The surface this binder covers on FMN reductase (NADPH), an enzyme from Eubacteriales, is built from helices, strands and loops. It mixes methionines and aromatic rings with polar and charged side chains.

Target sequence: MNILKAIEMRKSVRSYTEERIEEEKLKAMIRAGNLAPVFGRFHITVIENQDLLREINDITLDMMKHSGNGFMENQAAIEGYQPLYGAGVMFVLSVPGGNDEHGFQMANAACAAENMIVEATELGLGSCFIMGPMIAFSKDEVAEKAQIPEGDVPLVGILAGYPAQPLSVNERREPDNVTWLK

The starting design is a 69-residue minibinder: EESIKELAKEIRKLLAFLSGFFPPSSVEKFIEAFRNSKTPEDYPEVLKELKKFASKFLEFLWKFDFFDN

The two are predicted to dock like this:
């Protein structure tokens, strides 16, 4: 698959099969993330442990149910809703805590995440960029089990797995948002 | 006294979480409110306002997670 085709087929996938991702594909995604432009550092945690993924999913769901926020509570009450969508792998991108007056930490994580997402699509995987479930890592026991580096803040999660439905070209309407100075 | 320590800890955890998404200047009013709290009675109000801010931000993140294509 060429690079533009992978970008055209990239969608947020929210339903996955139970098929295990080959280690070589996970390594390719890691390499893609580490080739993104970076100012400073970030860390990639790969969670393939199914018990830990279920624990993070269930803690996230419980935090939504007891959030005191009507939107999150209503979403959590939807029958069958799973915050991690049943994905077999989650990559957690974490950054040093502390002052980031220029937004470099989020830019680092987002650039790495998009490289990994495009590579996942090229490999025939589905993926999903998530941010909400990172709140589960505010619980010390979750952060310790996932071995999040001390002092890091988890900013971005990337779910990955084989998509439950075949991927197709994204039919998103082209925006009118380009100025071209010739 | 023990509940006071738990409230202070919860405020610190929320500030740490938000620091990953915002520059310090964006949360400075909460940091100053917490630092300037002179009695344990101030902590519930600081935590309430901080939770309200975090809740609106988390709702935005969840809308992105749920509705992004």
């Amino acid at each position: 698959m060429n690079i533009l085709k992978a970008i055209e087929m990239r969608k947020s996938v929210r339903s996955y099969t139970e098929e295990r991702i080959e280690e070589e594909k996970l390594k390719a995604m890691i390499r893609a993330g580490n080739l993104a432009p970076v100012f400073g550092r970030f860390h990639i945690t790969v969670i393939e442990n199914q018990d830990l993924l279920r624990e993070i999913n269930d803690i996230t769901l419980d935090m939504m149910k007891h959030s005191g926020n009507g939107f999150m509570e209503n979403q959590a009450a939807i029958e069958g809703y799973q915050p991690l969508y049943g994905a077999g792998v989650m990559f957690v991108l974490s950054v040093p805590g502390g002052n980031d007056e220029h937004g470099f930490q989020m830019a680092n994580a987002a650039c790495a995440a998009e490289n990994m997402i495009v590579e996942a699509t090229e490999l025939g995987l589905g993926s999903c960029f998530i941010m909400g479930p990172m709140i589960a890592f505010s619980k010390d026991e979750v952060a310790e089990k996932a071995q999040i580096p001390e002092g890091d803040v988890p900013l971005v999660g990337i779910l990955a797995g084989y998509p439950a439905q075949p991927l197709s070209v994204n039919e998103r309407r082209e925006p009118d948002n380009v100025t071209w100075l010739k | 006294e023990e509940s006071i320590k738990e409230l202070a800890k919860e405020i610190r955890k929320l500030l740490a979480f938000l620091s990953g998404f915002f520059p310090p200047s964006s949360v400075e009013k909460f940091i100053e409110a917490f630092r300037n709290s002179k009695t344990p009675e101030d902590y519930p109000e600081v935590l309430k306002e901080l939770k309200k801010f975090a809740s609106k931000f988390l709702e935005f993140l969840w809308k992105f997670d749920f509705f992004d294509n």

All structures and effects described here are a model's predictions, plausible but unchecked by experiment. Each variant is made from the reference, the best design so far, and compared with it. Changes are always to the binder, and target residues are marked as such.

## Two tyrosines

What comes of S19Y in helix 1 and E59Y in helix 3? The variant ranks lower, and the starting design remains the reference. The model cannot place either design on the target with confidence, so contacts offer no explanation.

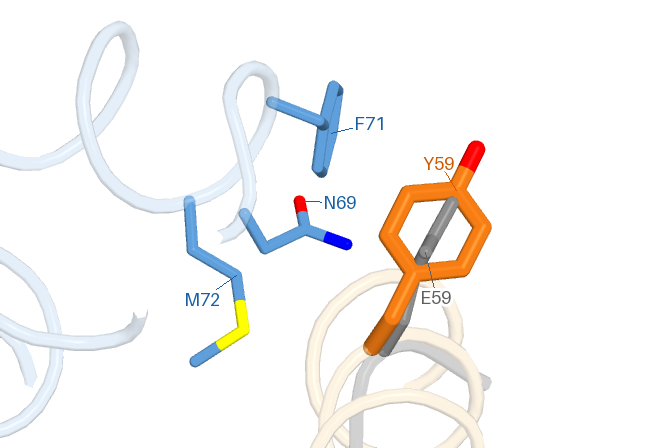
E59Y near target N69, F71 and M72, with the old side chain in gray, the new one in orange and target residues in blue. Here and below, any dashes link polar atoms that lie close in one sampled model; a bond that most other predictions lack is treated as absent in the text.

## Positions 58 and 59

How do L58W and E59S, neighbors in helix 3, affect the ranking? It stays about level, and neither is kept. W58 lies against target M63, M64, M72, G132 and I135 and hydrogen-bonds to the backbone of G132, while S59 only grazes target N69, F71 and M72. A large ring suits such greasy surroundings in principle, but these contacts bring the pair no advantage.

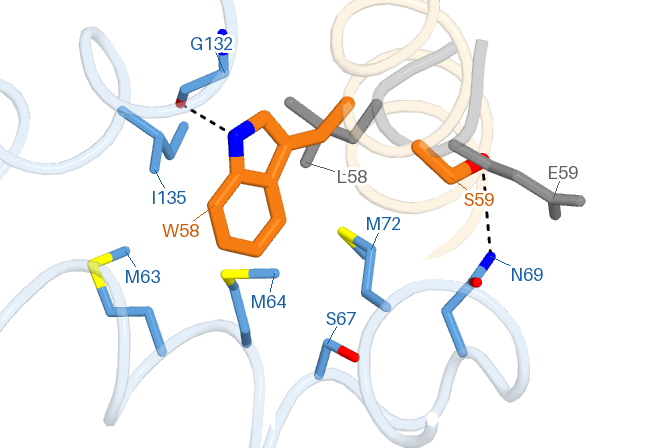
L58W and E59S with target M63, M64, N69, M72, G132 and I135.

## The end of helix 3

What if two adjacent phenylalanines are replaced, through F66T and F67M? This variant ranks far higher and becomes the reference. Where the start had no dependable placement, T66 now rests against target Q75 and the backbone of M67 hydrogen-bonds to target R14. Two bulky rings may have kept this end of the helix from settling beside those polar residues, though the changes cannot be credited separately.

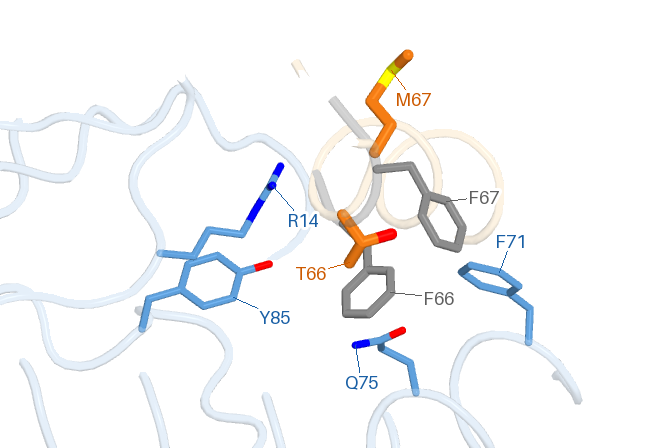
F66T and F67M with target R14, F71, Q75 and Y85.

## Positions 44 and 62

How does the binder fare with P44A and W62F, both in helix 3? The pair is predicted to improve binding and is carried forward. Position 44 has no lasting contact with the target either way. F62 keeps the tryptophan's contacts with target T60, M64, M72, G132 and P133, but gives up F71, I135 and a hydrogen bond to Y81. The smaller ring may fit more comfortably, or removing a proline may steady the helix.

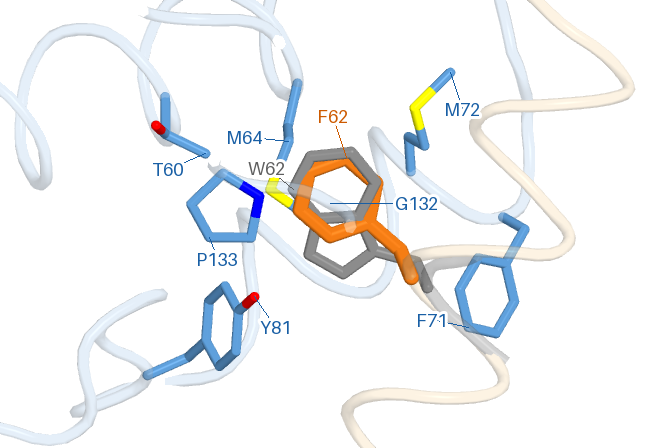
W62F with target T60, M64, F71, M72, Y81, G132 and P133.

## Positions 21 and 62

What happens with F21L in helix 1 and a return to tryptophan, F62W? The result is far inferior by the score and is dropped. F21 touches target M106, M131 and L155, whereas leucine reaches only L155. W62 adds target F71 and P83 without regaining the bond to Y81, and the binder's F17 and F64 lose target M134 and M131, respectively. Thinner hydrophobic contact is a plausible cause, although the tryptophan may share the blame.

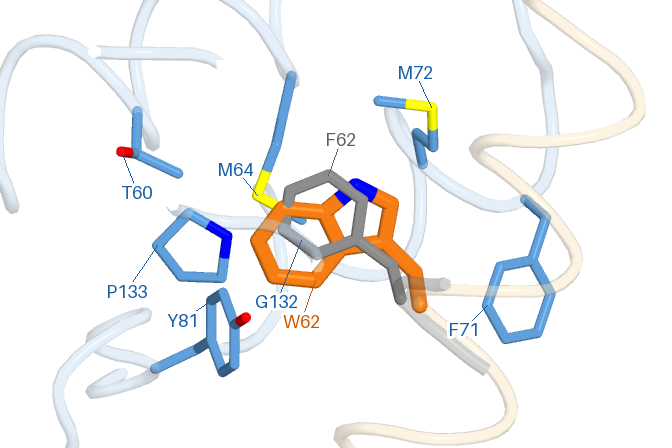
F62W with target T60, M64, F71, M72, Y81, G132 and P133.

## Positions 16 and 68

Where do A16R in helix 1 and D68A in the tail leave the design? It ranks higher, and both changes enter the reference. A16 only brushes target V153, but the long arginine reaches target G151 and hydrogen-bonds to the backbone of D152. D68 hardly meets target R14, whereas A68 bonds through its backbone to target S12 and R14. These gains seem to outweigh the losses, which include the salt bridge from binder K13 to target D140 and the bond from binder M67 to target R14.

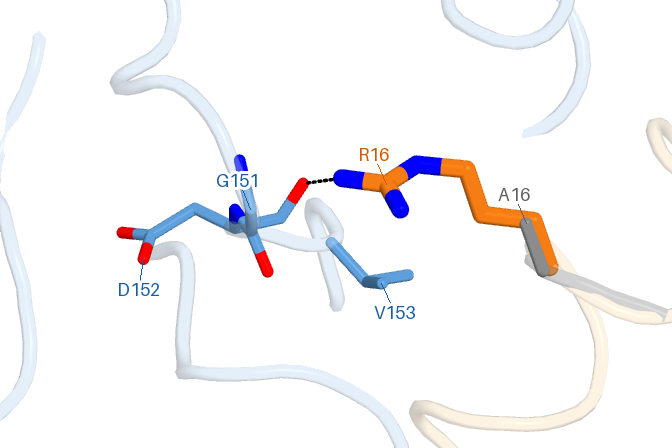
A16R with target G151, D152 and V153.

## Two charges in helix 1

What is the effect of K9E together with G20K? They are predicted to impair binding, so the reference stands. Position 9 makes no sustained contact in either form. G20 sits just within reach of target V153 and L155, while K20 instead hydrogen-bonds to the backbone of target S138 and forms a salt bridge with D140. Meanwhile binder F17 loses target M134, and binder P23 and S25 lose target E101. Making room for lysine may displace the helix.

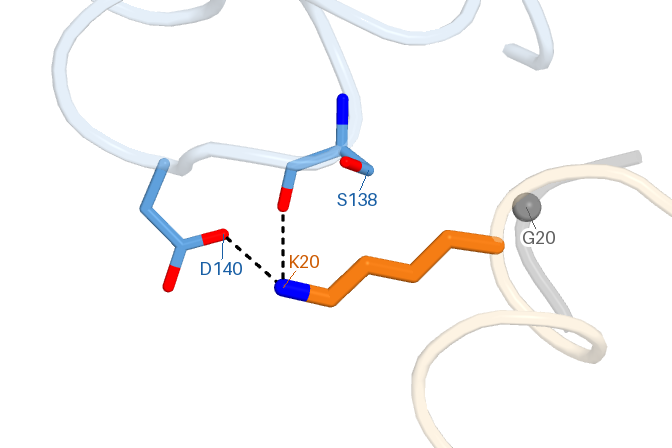
G20K with target S138 and D140, the old binder laid onto the new pose.

## Two loop positions

How do P23S, after helix 1, and A68V, in the tail, compare with the reference? They are about equal by the score and are not adopted. S23 touches target E101 as the proline does, and V68 keeps the bonds to target S12 and R14, although binder N69 loses its backbone bond to target S12. Since position 68 bonds through its main chain, it makes sense that another small, uncharged residue can serve.

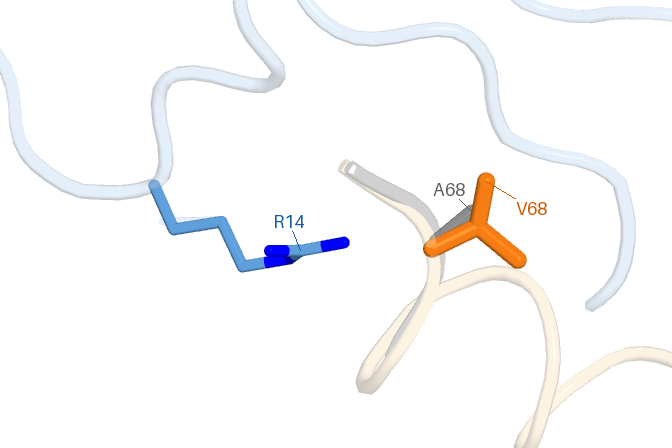
A68V beside target R14.

## The acids of helix 3

What follows from E59D and D65M? The variant ranks lower and is set aside. The shorter D59 still hydrogen-bonds to target N69 but no longer reaches F71, and binder S55 loses its own bond to target N69. M65 gains nonpolar contact with target P83, Y85 and P133, but lacks the aspartate's hydrogen bonds to the backbone of target M131 and G132, as well as the backbone bond to Y85. Greasy contact is probably a poor exchange for that polar anchoring.

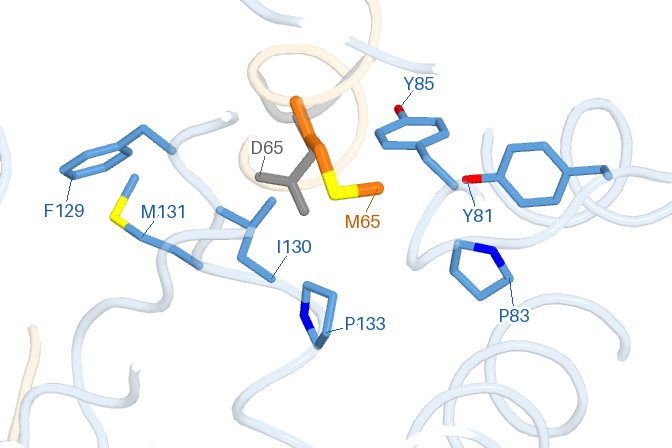
D65M with target P83, Y85, I130, M131 and P133.

## Positions 9, 13 and 64

What do K9E and K13V in helix 1 do alongside F64L in helix 3? Together they are superior by the score, and all three are kept. K13 only skims target S138, whereas V13 nestles against S138 and K139, and binder R16 and F17 gain hydrogen bonds to S138. L64 retains target F129 but lets go of M131, and E9 lands near the like charge of target E141. Neither of those looks helpful, so closer seating of helix 1 is the likeliest explanation, though no change is isolated.

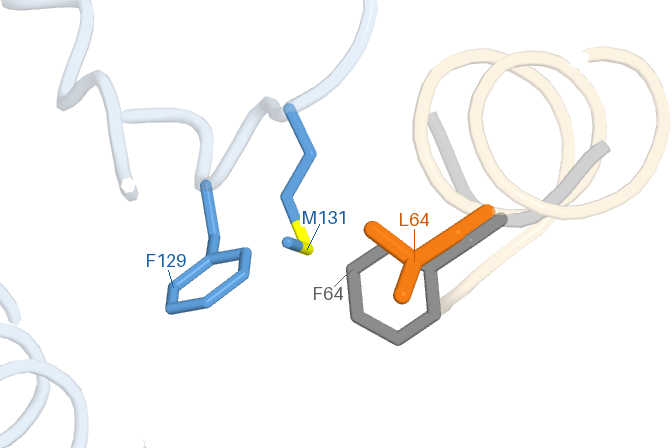
F64L with target F129 and M131.

## Positions 12, 20 and 27

How does the design respond to R12K and G20K in helix 1, plus V27L in helix 2? Binding is predicted to be greatly impaired, and the variant is discarded. Positions 12 and 27 have no regular contact with the target before or after. K20 again touches target S138 and pairs with D140, but binder V13 comes away from target S138 and K139. The salt bridge may come at the cost of the helix's fit.

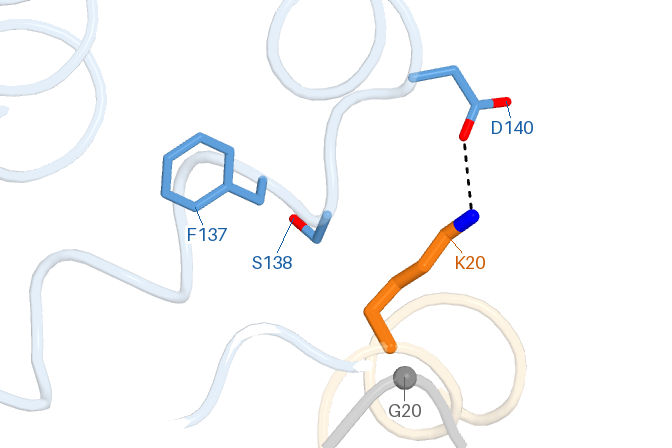
G20K with target F137, S138 and D140, the old binder laid onto the new pose.

## Positions 62 and 65

What about F62L with D65R in helix 3? This pair ranks far lower, leaving the reference unchanged. F62 spans target T60, M63, M64, M72 and G132, while leucine holds only the M64 and M72 contacts. R65 keeps a backbone bond to target R14 but puts a positive charge beside it, and loses the aspartate's links to target Y85, I130, M131 and G132. An underfilled hydrophobic site and charge repulsion could both contribute.

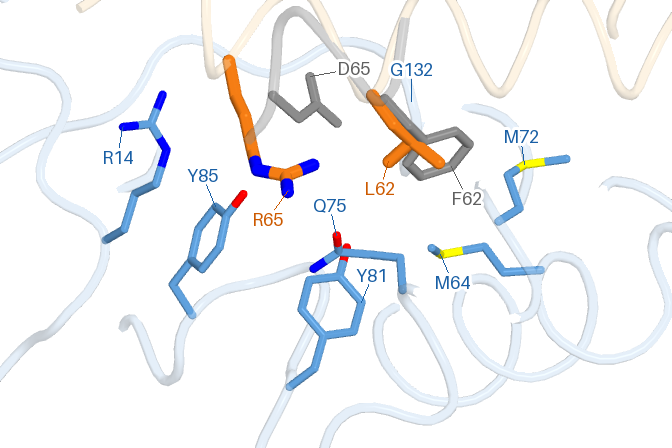
D65R and F62L with target R14, M64, M72, Y85 and G132.

## Positions 59 and 68

What results from E59L in helix 3 and A68D in the tail? The variant is inferior by the score and is not retained. Leucine still touches target F71 but cannot make the glutamate's hydrogen bond to target N69. Aspartate at 68, as before, only grazes target R14, and the alanine's backbone bonds to target S12 and R14 disappear. Both sites lose hydrogen bonds, so either could be responsible, and an acid near an arginine is no guarantee of a salt bridge.

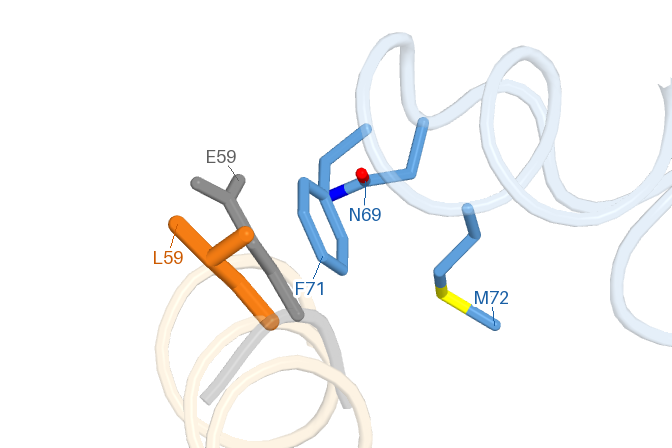
E59L with target N69, F71 and M72.

## Positions 20 and 22

How does G20K do with F22L, in the loop after helix 1? The ranking falls far lower, and both are left behind. F22 has no persistent target contact, and L22 merely brushes target V153. K20 forms its salt bridge with target D140, while binder V13 again loses target S138 and K139. Binder F17 picks up target M63 and F21 picks up target I135, which suggests a shifted helix.

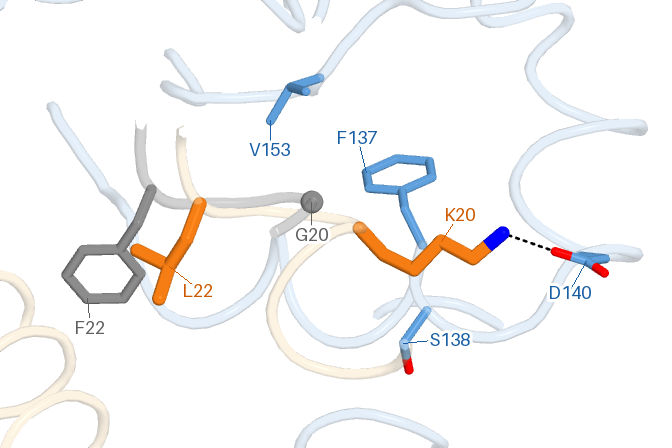
G20K and F22L with target F137, S138, D140 and V153, the old binder laid onto the new pose.

## Positions 19 and 20

And G20K with its helix 1 neighbor S19A? This combination is far inferior by the score, so the reference holds. Position 19 stays out of contact, and K20 only skims target S138 and P154, with no salt bridge. The contacts do little to explain so large a drop. Still, G20K accompanies a lower rank with every set of partners tried, which points to lysine being a poor fit here.

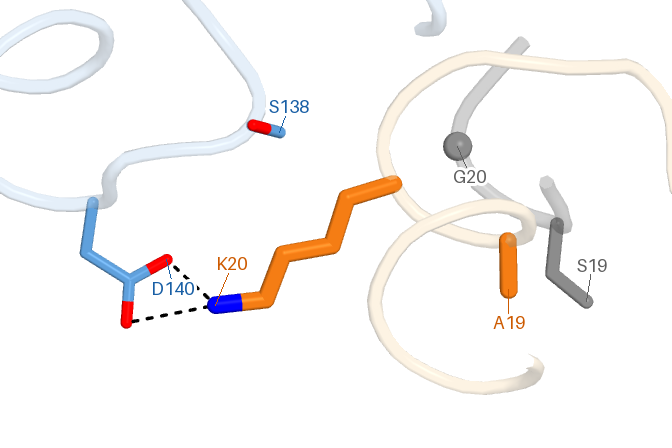
G20K and S19A with target S138 and D140, the old binder laid onto the new pose.

## Positions 11 and 67

What difference do the polar changes I11T in helix 1 and M67Q in helix 3 make? Predicted binding is essentially unchanged, and neither is taken up. Position 11 does not engage the target in either form. M67 leans on target F71, while Q67 only lightly touches F71 and R14, so the methionine's contact appears dispensable.

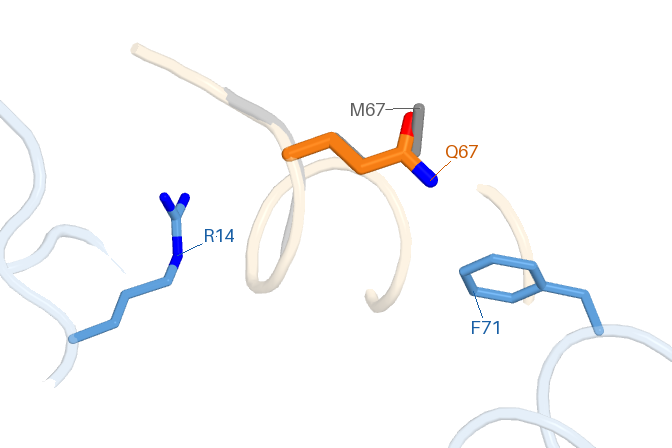
M67Q with target R14 and F71.

## Positions 17 and 58

What happens when F17K in helix 1 joins L58Q in helix 3? They are predicted to impair binding severely and are rejected. F17 lies against target M134 and I135 and bonds through its backbone to S138. Lysine retains only a touch on S138, and binder V13 loses target S138 and K139. Q58 keeps the leucine's contact with target M72 and adds I135, but brings a polar amide among greasy side chains. Losing the ring looks the larger cost, though the two are not tested apart.

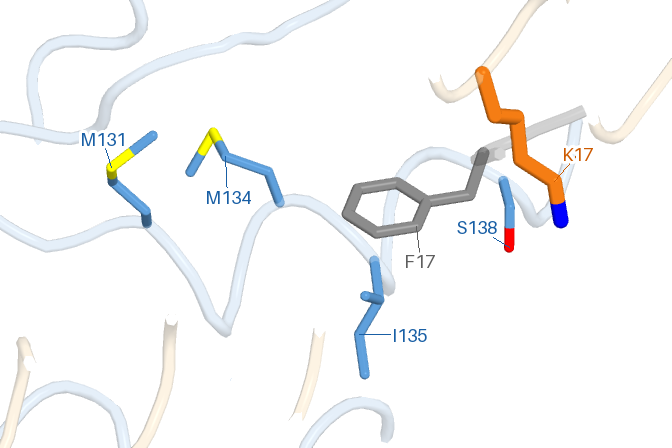
F17K with target M131, M134, I135 and S138.

## Positions 36 and 62

How does N36K in helix 2 fare with F62L? The variant ranks far lower, and the reference stays. Position 36 makes no stable target contact with either side chain. L62 touches target M64, M72 and G132 but misses T60 and M63, and binder K51 and L64 lose target H66 and F129, respectively. With D65 intact this time, the drop suggests that leucine is too small to replace the ring.

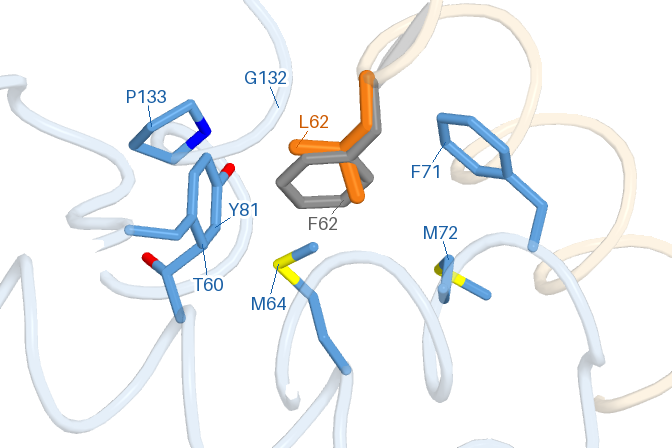
F62L with target T60, M64, F71, M72, Y81, G132 and P133.

## The overall best design

The best design is the reference formed by K9E, K13V and F64L, which also carries A16R, P44A, W62F, F66T, F67M and D68A. It ranks far higher than the start, and its interface is predicted with confidence.

Final sequence: EESIKELAEEIRVLLRFLSGFFPPSSVEKFIEAFRNSKTPEDYAEVLKELKKFASKFLEFLFKLDTMAN

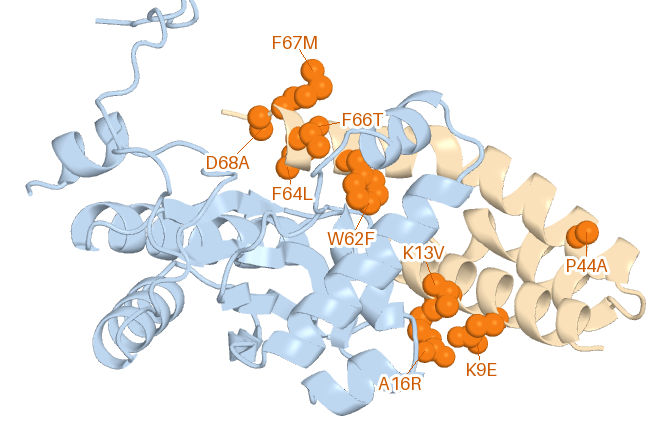
The whole final complex, with the target in pale blue, the binder in pale orange and side chains that differ from the start as orange spheres.

## What this target wants

The predictions favor three phenylalanines on the target's methionine-rich surface: F17 against target M134 and I135, F21 against target M131 and L155, and F62 among target T60, M63, M64, M72 and G132. Binder L58 adds nonpolar contact with target M72.

Around these, they favor well-placed hydrogen bonds. Binder D65 engages the backbone of target M131 and G132, while binder S55 and E59 bond to target N69. Threonine at 66 and a small, uncharged residue at 68 appear to let the tail lie along target R10, S12 and R14. In helix 1, the favored arrangement has a compact V13 against target S138 and K139, R16 bonded to target S138 and D140, and glycine at 20.

The changes to avoid, inferred from variants that each carry more than one, are lysine at 17 or 20, leucine at 21 or 62, methionine or arginine at 65, aspartate at 68 and the pair of phenylalanines at 66 and 67. A new salt bridge or extra contact is not enough to improve predicted binding when it disturbs the fit already in place.